User: A phenylalanine on a β-strand, beside a helix, marks this site on a DUF1330 domain-containing protein from Pseudomonadota. How do substitutions affect a nanobody designed against it?

The target is: MSIEPTDEQLAALVERDGGGPINMLNLLKFKDLATYPDGSDADLSGRDAYLRYGVKVAELIAALGGAFVFSSEANTLVVGQSDLDWDMVVIVNYPSVQAFLEMTESQAYQDLYVHREAGLESQILLQC

The starting nanobody, numbered sequentially along its chain, is: QVQLVESGGGSVQAGGSLRLSCAASGSISSIMSMGWFRQAPGKEREGVAALLTFFGITYYADSVKGRFTVSLDNAKNTVYLQMNSLKPEDTALYYCAAAKRGYNNVLNPKLYDYWGQGTQVTVSA

In silico complex, binder last:
Amino acid sequence: MSIEPTDEQLAALVERDGGGPINMLNLLKFKDLATYPDGSDADLSGRDAYLRYGVKVAELIAALGGAFVFSSEANTLVVGQSDLDWDMVVIVNYPSVQAFLEMTESQAYQDLYVHREAGLESQILLQC
Amino acid sequence: QVQLVESGGGSVQAGGSLRLSCAASGSISSIMSMGWFRQAPGKEREGVAALLTFFGITYYADSVKGRFTVSLDNAKNTVYLQMNSLKPEDTALYYCAAAKRGYNNVLNPKLYDYWGQGTQVTVSA
């Protein structure tokens, strides 16, 4: 459903910041097919469109001192309820909330955003 | 459900180069990590080079940094190991491996689910 934080969520992230390293837990749901604004690559899967963003943002994350902690297909929901069958789980470590926010505000990140939007249907991002 | 087929092994003199290939087939969309491991006679299997397949991040054992390069061709679902400046201590049976989960310690062989049969690399002095 949503791939963008609300102003309230961003404010809470900053307000609760303890100043140290954080983990970002991602649940990702990919579109069946990519939806680029210019209509290009209409036969490309959403997963493969998101991959264009993923490989490049991984470079940005590494450059700022972040690391990938865990990744996997999302398989079986054992407890709880969800309207979506999530496709993938990823946990990323960042040196700080500030490092994460600076990356997302950077021009390098913004240049990749079109691929994320084209491929991603919904996301949960939970700071740990 | 995943099959891995290695090729490119052989014999070479010290200072030489070899390129190993590993073609993956089957349920490959679930694979989050792929890499190369090696085992010399009387030694434990050790990680050589690996990558997170979805994110393209590579990892190398200290003993091979600067000499070996791991890469992935997504279109062919094939991982490569370019081995340059080979030394006799690189002599081993080299295995391709794949894992359904990507961990921050991608060179740990215990974390891998699928294994190839191995290809021999022999480096003579």

Reply: That residue is the target's Phe68, on a strand running through Glu73. Nearby are target Met88 and Val90 and the helical stretch from Arg47 to Ala58. All structures and effects here are computed, not measured. Each mutant is built on, and compared with, the best design so far, called the reference.

User: Is binding enhanced by p.Phe55Glu/p.Asn104Ala?

Reply: No, it is predicted to be greatly diminished, with no reliable binding arrangement. In the reference, CDR2's Phe55 rests against target Ala58, Phe68 and Val90, while CDR3's Asn104 makes a backbone hydrogen bond with target Val69. A charge in that greasy pocket is probably costly, but either substitution could contribute.

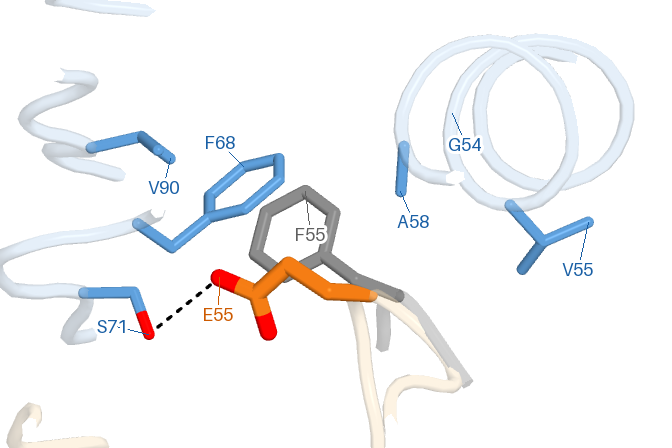
The p.Phe55Glu site near target Ala58, Phe68 and Val90, with the old side chain gray, the new one orange and target residues blue. Throughout, dashed lines are the polar contacts of just the one model drawn; only those that persist from model to model count as bonds in the text.

User: Does the p.Leu52Gln mutant bind less well than the reference?

Reply: Yes, less well, according to the model. Leu52 in CDR2 lies against target Phe68, whereas glutamine only grazes it, apparently giving up nonpolar contact without finding a polar partner.

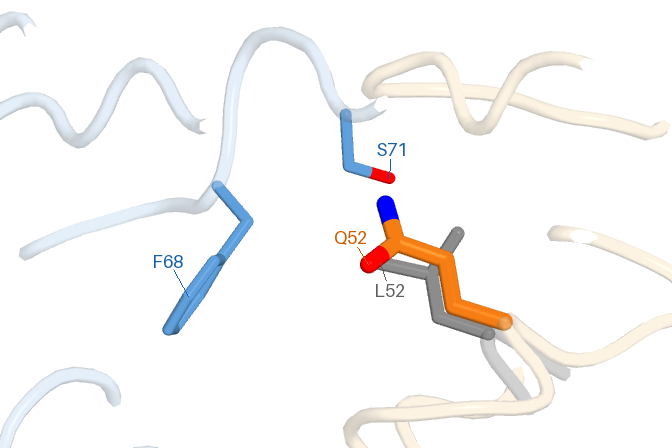
The p.Leu52Gln substitution beside target Phe68 and Ser71.

User: Is p.Leu52Met/p.Phe54Tyr a downgrade?

Reply: Yes, a predicted downgrade. Methionine still meets target Phe68. Tyrosine keeps the old ring's contacts with target Arg47, Tyr50, Leu51 and Met88, and adds hydrogen bonding to the Arg47 and Leu51 backbone. Binder Asn104 gains contact with Val69, while Phe55 loses Ala58. These contacts do not readily explain the decline.

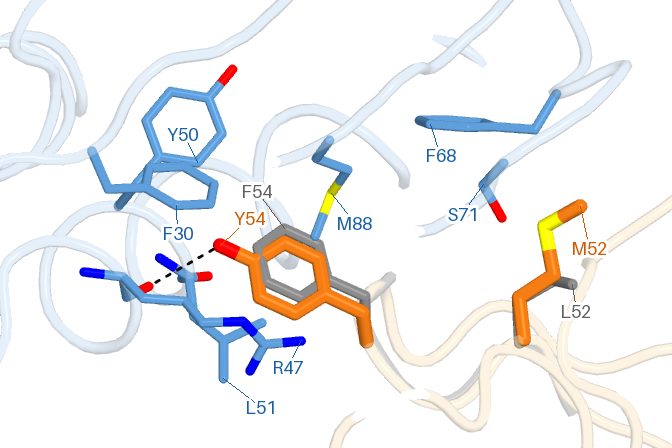
The p.Leu52Met/p.Phe54Tyr substitutions with target Arg47, Tyr50, Leu51, Phe68 and Met88.

User: Is p.Ser30His/p.Phe54Gln expected to increase affinity?

Reply: No, essentially no change is expected. His30 in CDR1 keeps serine's contact with target Glu73 and adds a hydrogen bond to it. Gln54 trades the ring's packing for a hydrogen bond to target Arg47. Neighboring contacts shift, and binder Ser29 loses its bond to Arg47, so gains and losses may cancel. The reference stays.

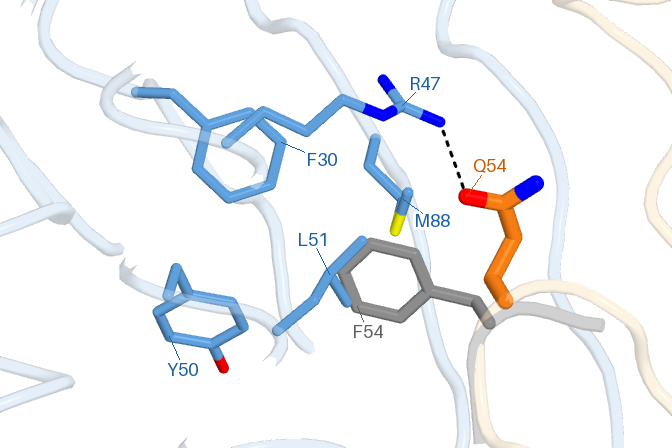
The p.Phe54Gln substitution among target Arg47, Tyr50, Leu51 and Met88.

User: Does p.Phe55Leu lose or gain affinity?

Reply: It loses predicted affinity. Leucine still touches target Ala58 and Phe68 but no longer reaches Val90, and binder Phe54 loses contact with target Arg47. This pocket seems to need the ring's reach as well as its hydrophobicity.

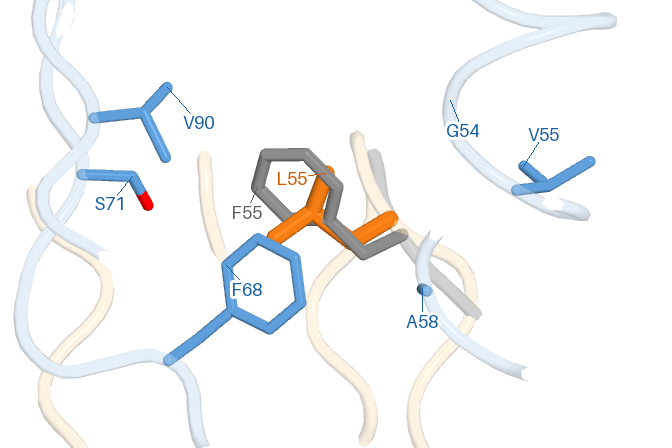
The p.Phe55Leu substitution facing target Ala58, Phe68 and Val90.

User: What consequence does p.Tyr103Val have?

Reply: Modelled binding becomes weaker. Both side chains at this CDR3 position touch target Phe70, but a small, branched valine probably covers that ring less well than tyrosine does.

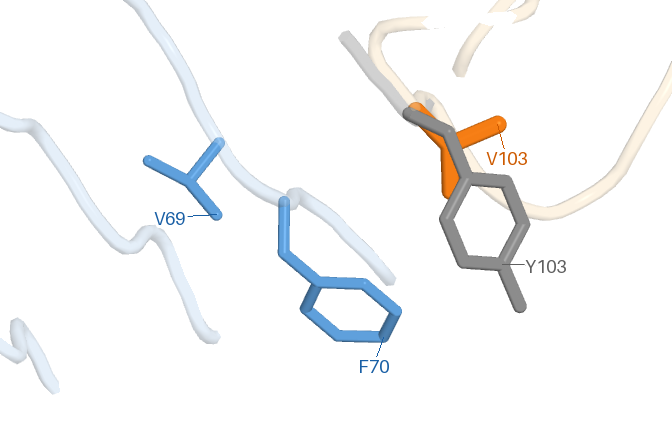
The p.Tyr103Val substitution beside target Val69 and Phe70.

User: Is binding enhanced by p.Phe55Ser/p.Asn104Lys?

Reply: No, computed binding is sharply diminished, and the complex cannot be placed with confidence. Serine is too small and polar to replace the ring against target Ala58, Phe68 and Val90. Lysine might also disturb the backbone pairing with target Val69, and the effects cannot be separated.

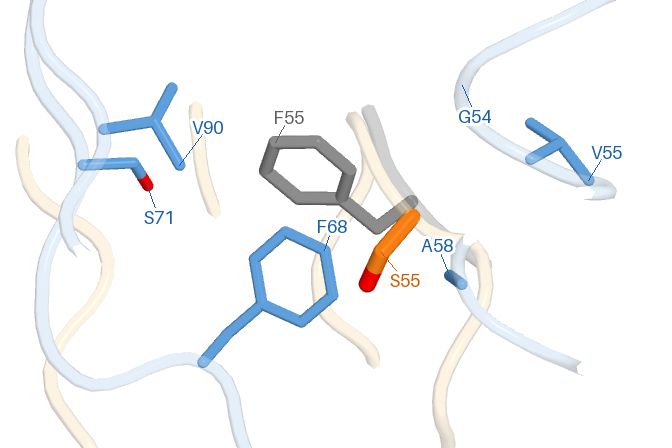
The p.Phe55Ser site near target Ala58, Phe68 and Val90.

User: Does the p.Ser29Gly mutant bind less well?

Reply: No, about as well in the prediction, and the reference stays. This CDR1 residue's hydrogen bond to target Arg47 comes from its backbone, which glycine supplies too.

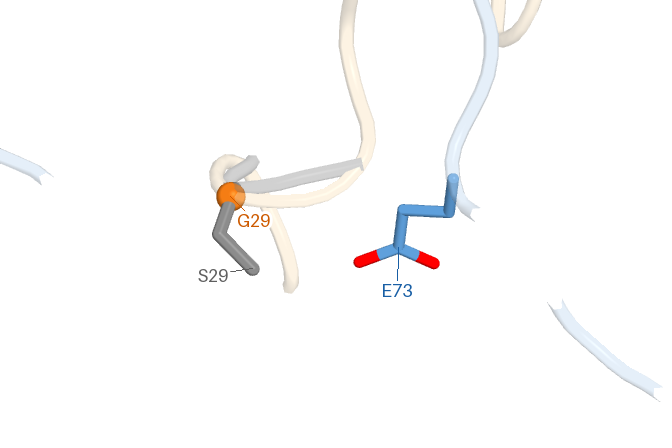
The p.Ser29Gly substitution with target Glu73 nearby.

User: Should p.Met32Thr/p.Asn104Trp count as a downgrade?

Reply: Yes, a large predicted downgrade, leaving no dependable model of the complex. Met32 in CDR1 spans target Ser71, Ser72 and Met88, probably too far for threonine, and tryptophan may crowd the pairing with Val69. Asn104 has changed only alongside other residues, so its own role is uncertain.

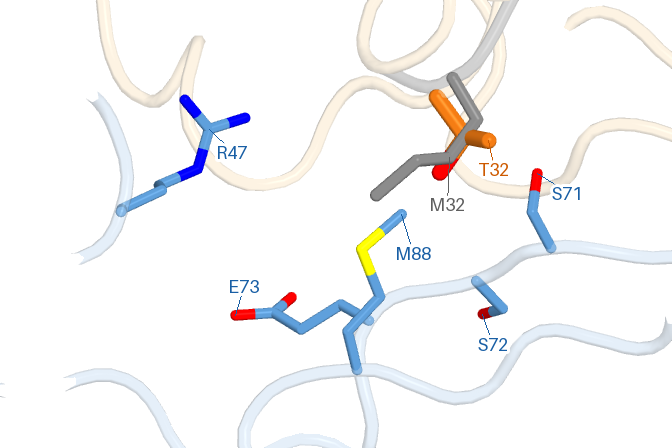
The p.Met32Thr site near target Ser71, Ser72 and Met88.

User: Is p.Gly102Phe expected to increase affinity?

Reply: Yes, an increase is expected. Glycine offers just a backbone hydrogen bond with target Ser71. Phenylalanine keeps it and lies along target Phe68, Val69, Phe70 and Ser71, likely burying surface that was left uncovered. Binder Phe55 also exchanges contact with Ala58 for Met88. This mutant becomes the reference.

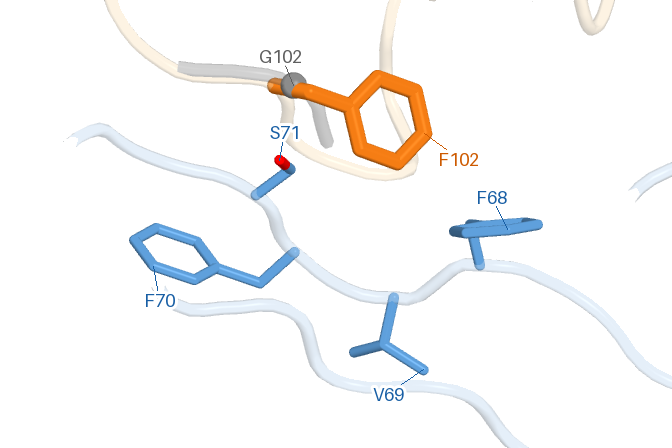
The p.Gly102Phe substitution along target Phe68, Val69, Phe70 and Ser71.

User: Does p.Lys100Tyr/p.Phe102Tyr lose or gain affinity?

Reply: It loses affinity in the model. Lys100 in CDR3 only brushes target Ser72, and tyrosine there only brushes Ser71 and Ser72. Tyr102 keeps phenylalanine's contacts and adds a hydrogen bond to the target's Phe68 backbone. The contacts leave the loss unexplained, though stripping water from a hydroxyl can cost more than its new bond repays.

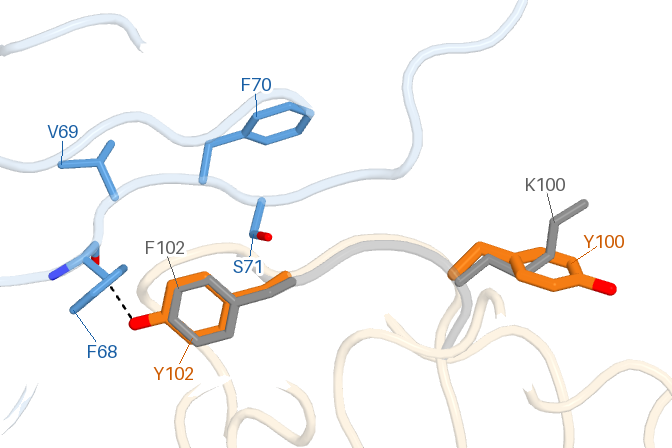
The p.Lys100Tyr/p.Phe102Tyr substitutions with the target strand from Phe68 to Ser71.

User: What does p.Tyr103Ile do to binding?

Reply: Predicted binding becomes much weaker, with no trustworthy placement on the target. As with valine, a branched aliphatic side chain replaces the ring against target Phe70, which suggests that an aromatic partner matters here.

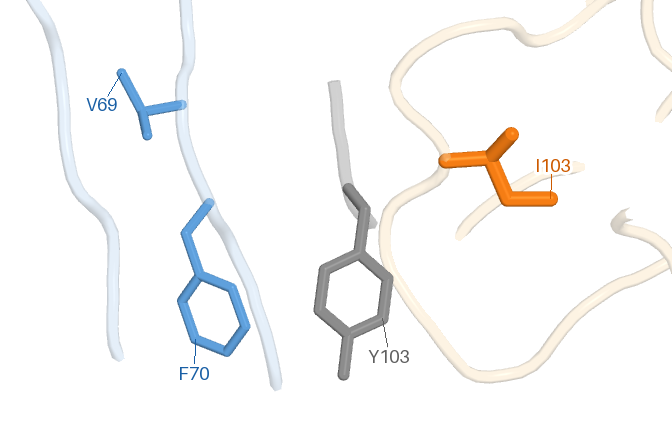
The p.Tyr103Ile site near target Val69 and Phe70.

User: Is binding enhanced by p.Leu52Asn/p.Arg101Val?

Reply: Yes, it is predicted to be enhanced, making this the new reference. Asn52 gives up leucine's contact with target Phe68 but hydrogen-bonds to Ser71, a partner glutamine did not find. Val101 in CDR3 keeps arginine's contact with target Phe70 and adds Ser72, and binder Asn104 settles against Val69. Either substitution could be responsible.

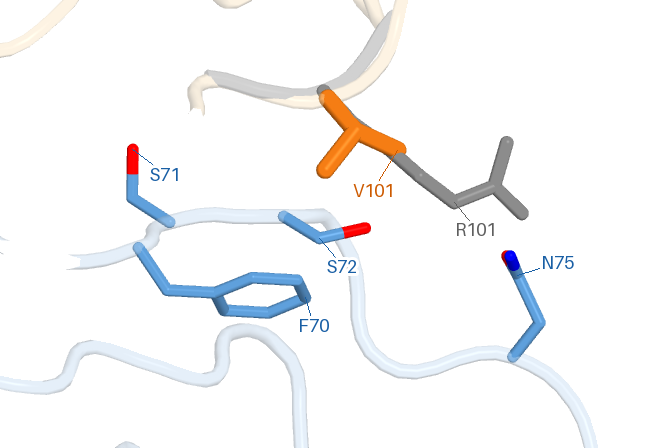
The p.Arg101Val substitution beside target Phe70, Ser71 and Ser72.

User: Does the p.Ile57Leu mutant bind less well?

Reply: No, just as well in the model, so the reference stays. At this CDR2 position both isomers touch target Ala58 and Phe68, and the branching seems to matter little.

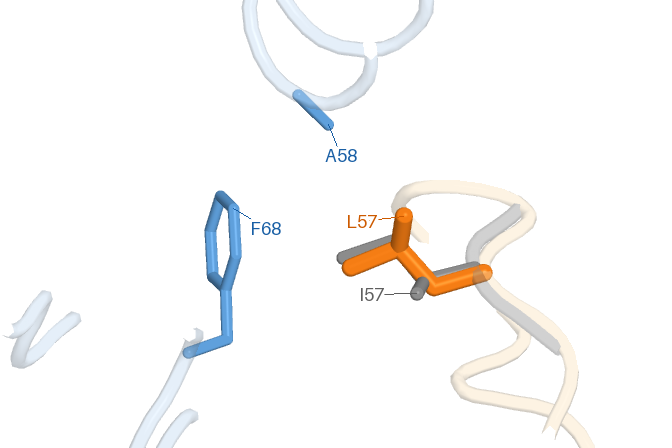
The p.Ile57Leu substitution against target Ala58 and Phe68.

User: Is p.Asn52Val/p.Phe55Leu a downgrade?

Reply: Yes, a steep predicted downgrade. Val52 loses the hydrogen bond to target Ser71 and makes no lasting contact. Leu55 keeps target Gly54 and Phe68 but loses Ala58, Met88 and Val90. Leucine was already unfavorable here on its own, and valine may compound the loss.

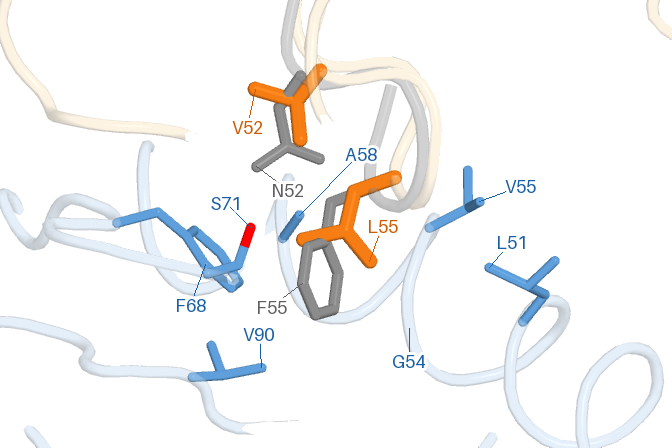
The p.Asn52Val/p.Phe55Leu substitutions with target Gly54, Ala58, Phe68, Ser71 and Val90.

User: Is p.Phe54Pro/p.Ile57Val expected to increase affinity?

Reply: Yes, an increase is expected, and this mutant becomes the reference. Of the old ring's partners, Pro54 keeps only target Leu51, while Val57 keeps Phe68 but loses Ala58. Binder Phe55 gains target Leu51, and Asn52 loses its bond to Ser71. These mostly reduced contacts do not explain the gain. Proline may stiffen CDR2 and help seat Phe55, but neither substitution appears alone.

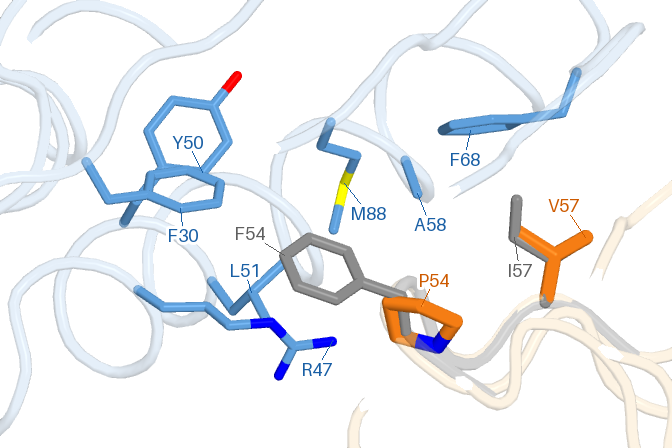
The p.Phe54Pro/p.Ile57Val substitutions with target Arg47, Leu51, Ala58 and Phe68.

User: Which design is best overall?

Reply: The one carrying p.Leu52Asn/p.Phe54Pro/p.Ile57Val/p.Arg101Val/p.Gly102Phe. It is predicted to bind far better than the start, with a confidently modelled interface.

Its sequence is: QVQLVESGGGSVQAGGSLRLSCAASGSISSIMSMGWFRQAPGKEREGVAALNTPFGVTYYADSVKGRFTVSLDNAKNTVYLQMNSLKPEDTALYYCAAAKVFYNNVLNPKLYDYWGQGTQVTVSA

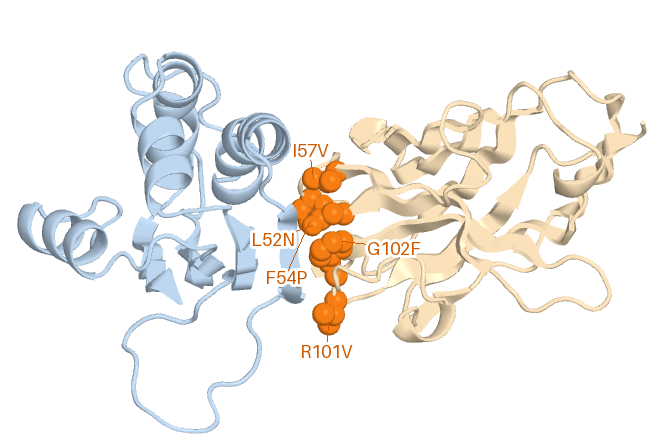
The final complex, with the target pale blue, the binder pale orange and side chains that differ from the start as orange spheres.

User: What does this target want from a binder?

Reply: The predictions favor aromatic rings around a backbone-paired strand. Binder Phe55 fills the pocket formed by target Leu51, Gly54, Phe68, Met88 and Val90, Phe102 covers Phe68 through Ser71, and Tyr103 meets Phe70. The backbones of binder residues 102 and 104 pair with target Ser71 and Val69, and Met32 reaches across Ser71 to Glu73 and Met88.

Around that core, the predictions favor compact side chains, though these arrived in pairs: Asn52 with Val101, and Pro54 with Val57. Binder position 29 tolerates glycine, and 57 tolerates leucine.

They disfavor smaller or polar replacements for Phe55, branched aliphatic residues at 103 and glutamine at 52. Changing Met32 or Asn104 looks risky, on evidence from combined substitutions only. Extra hydrogen bonds are no guarantee either, since the mutants gaining them through tyrosine at 54 or 102 are both predicted to bind less well.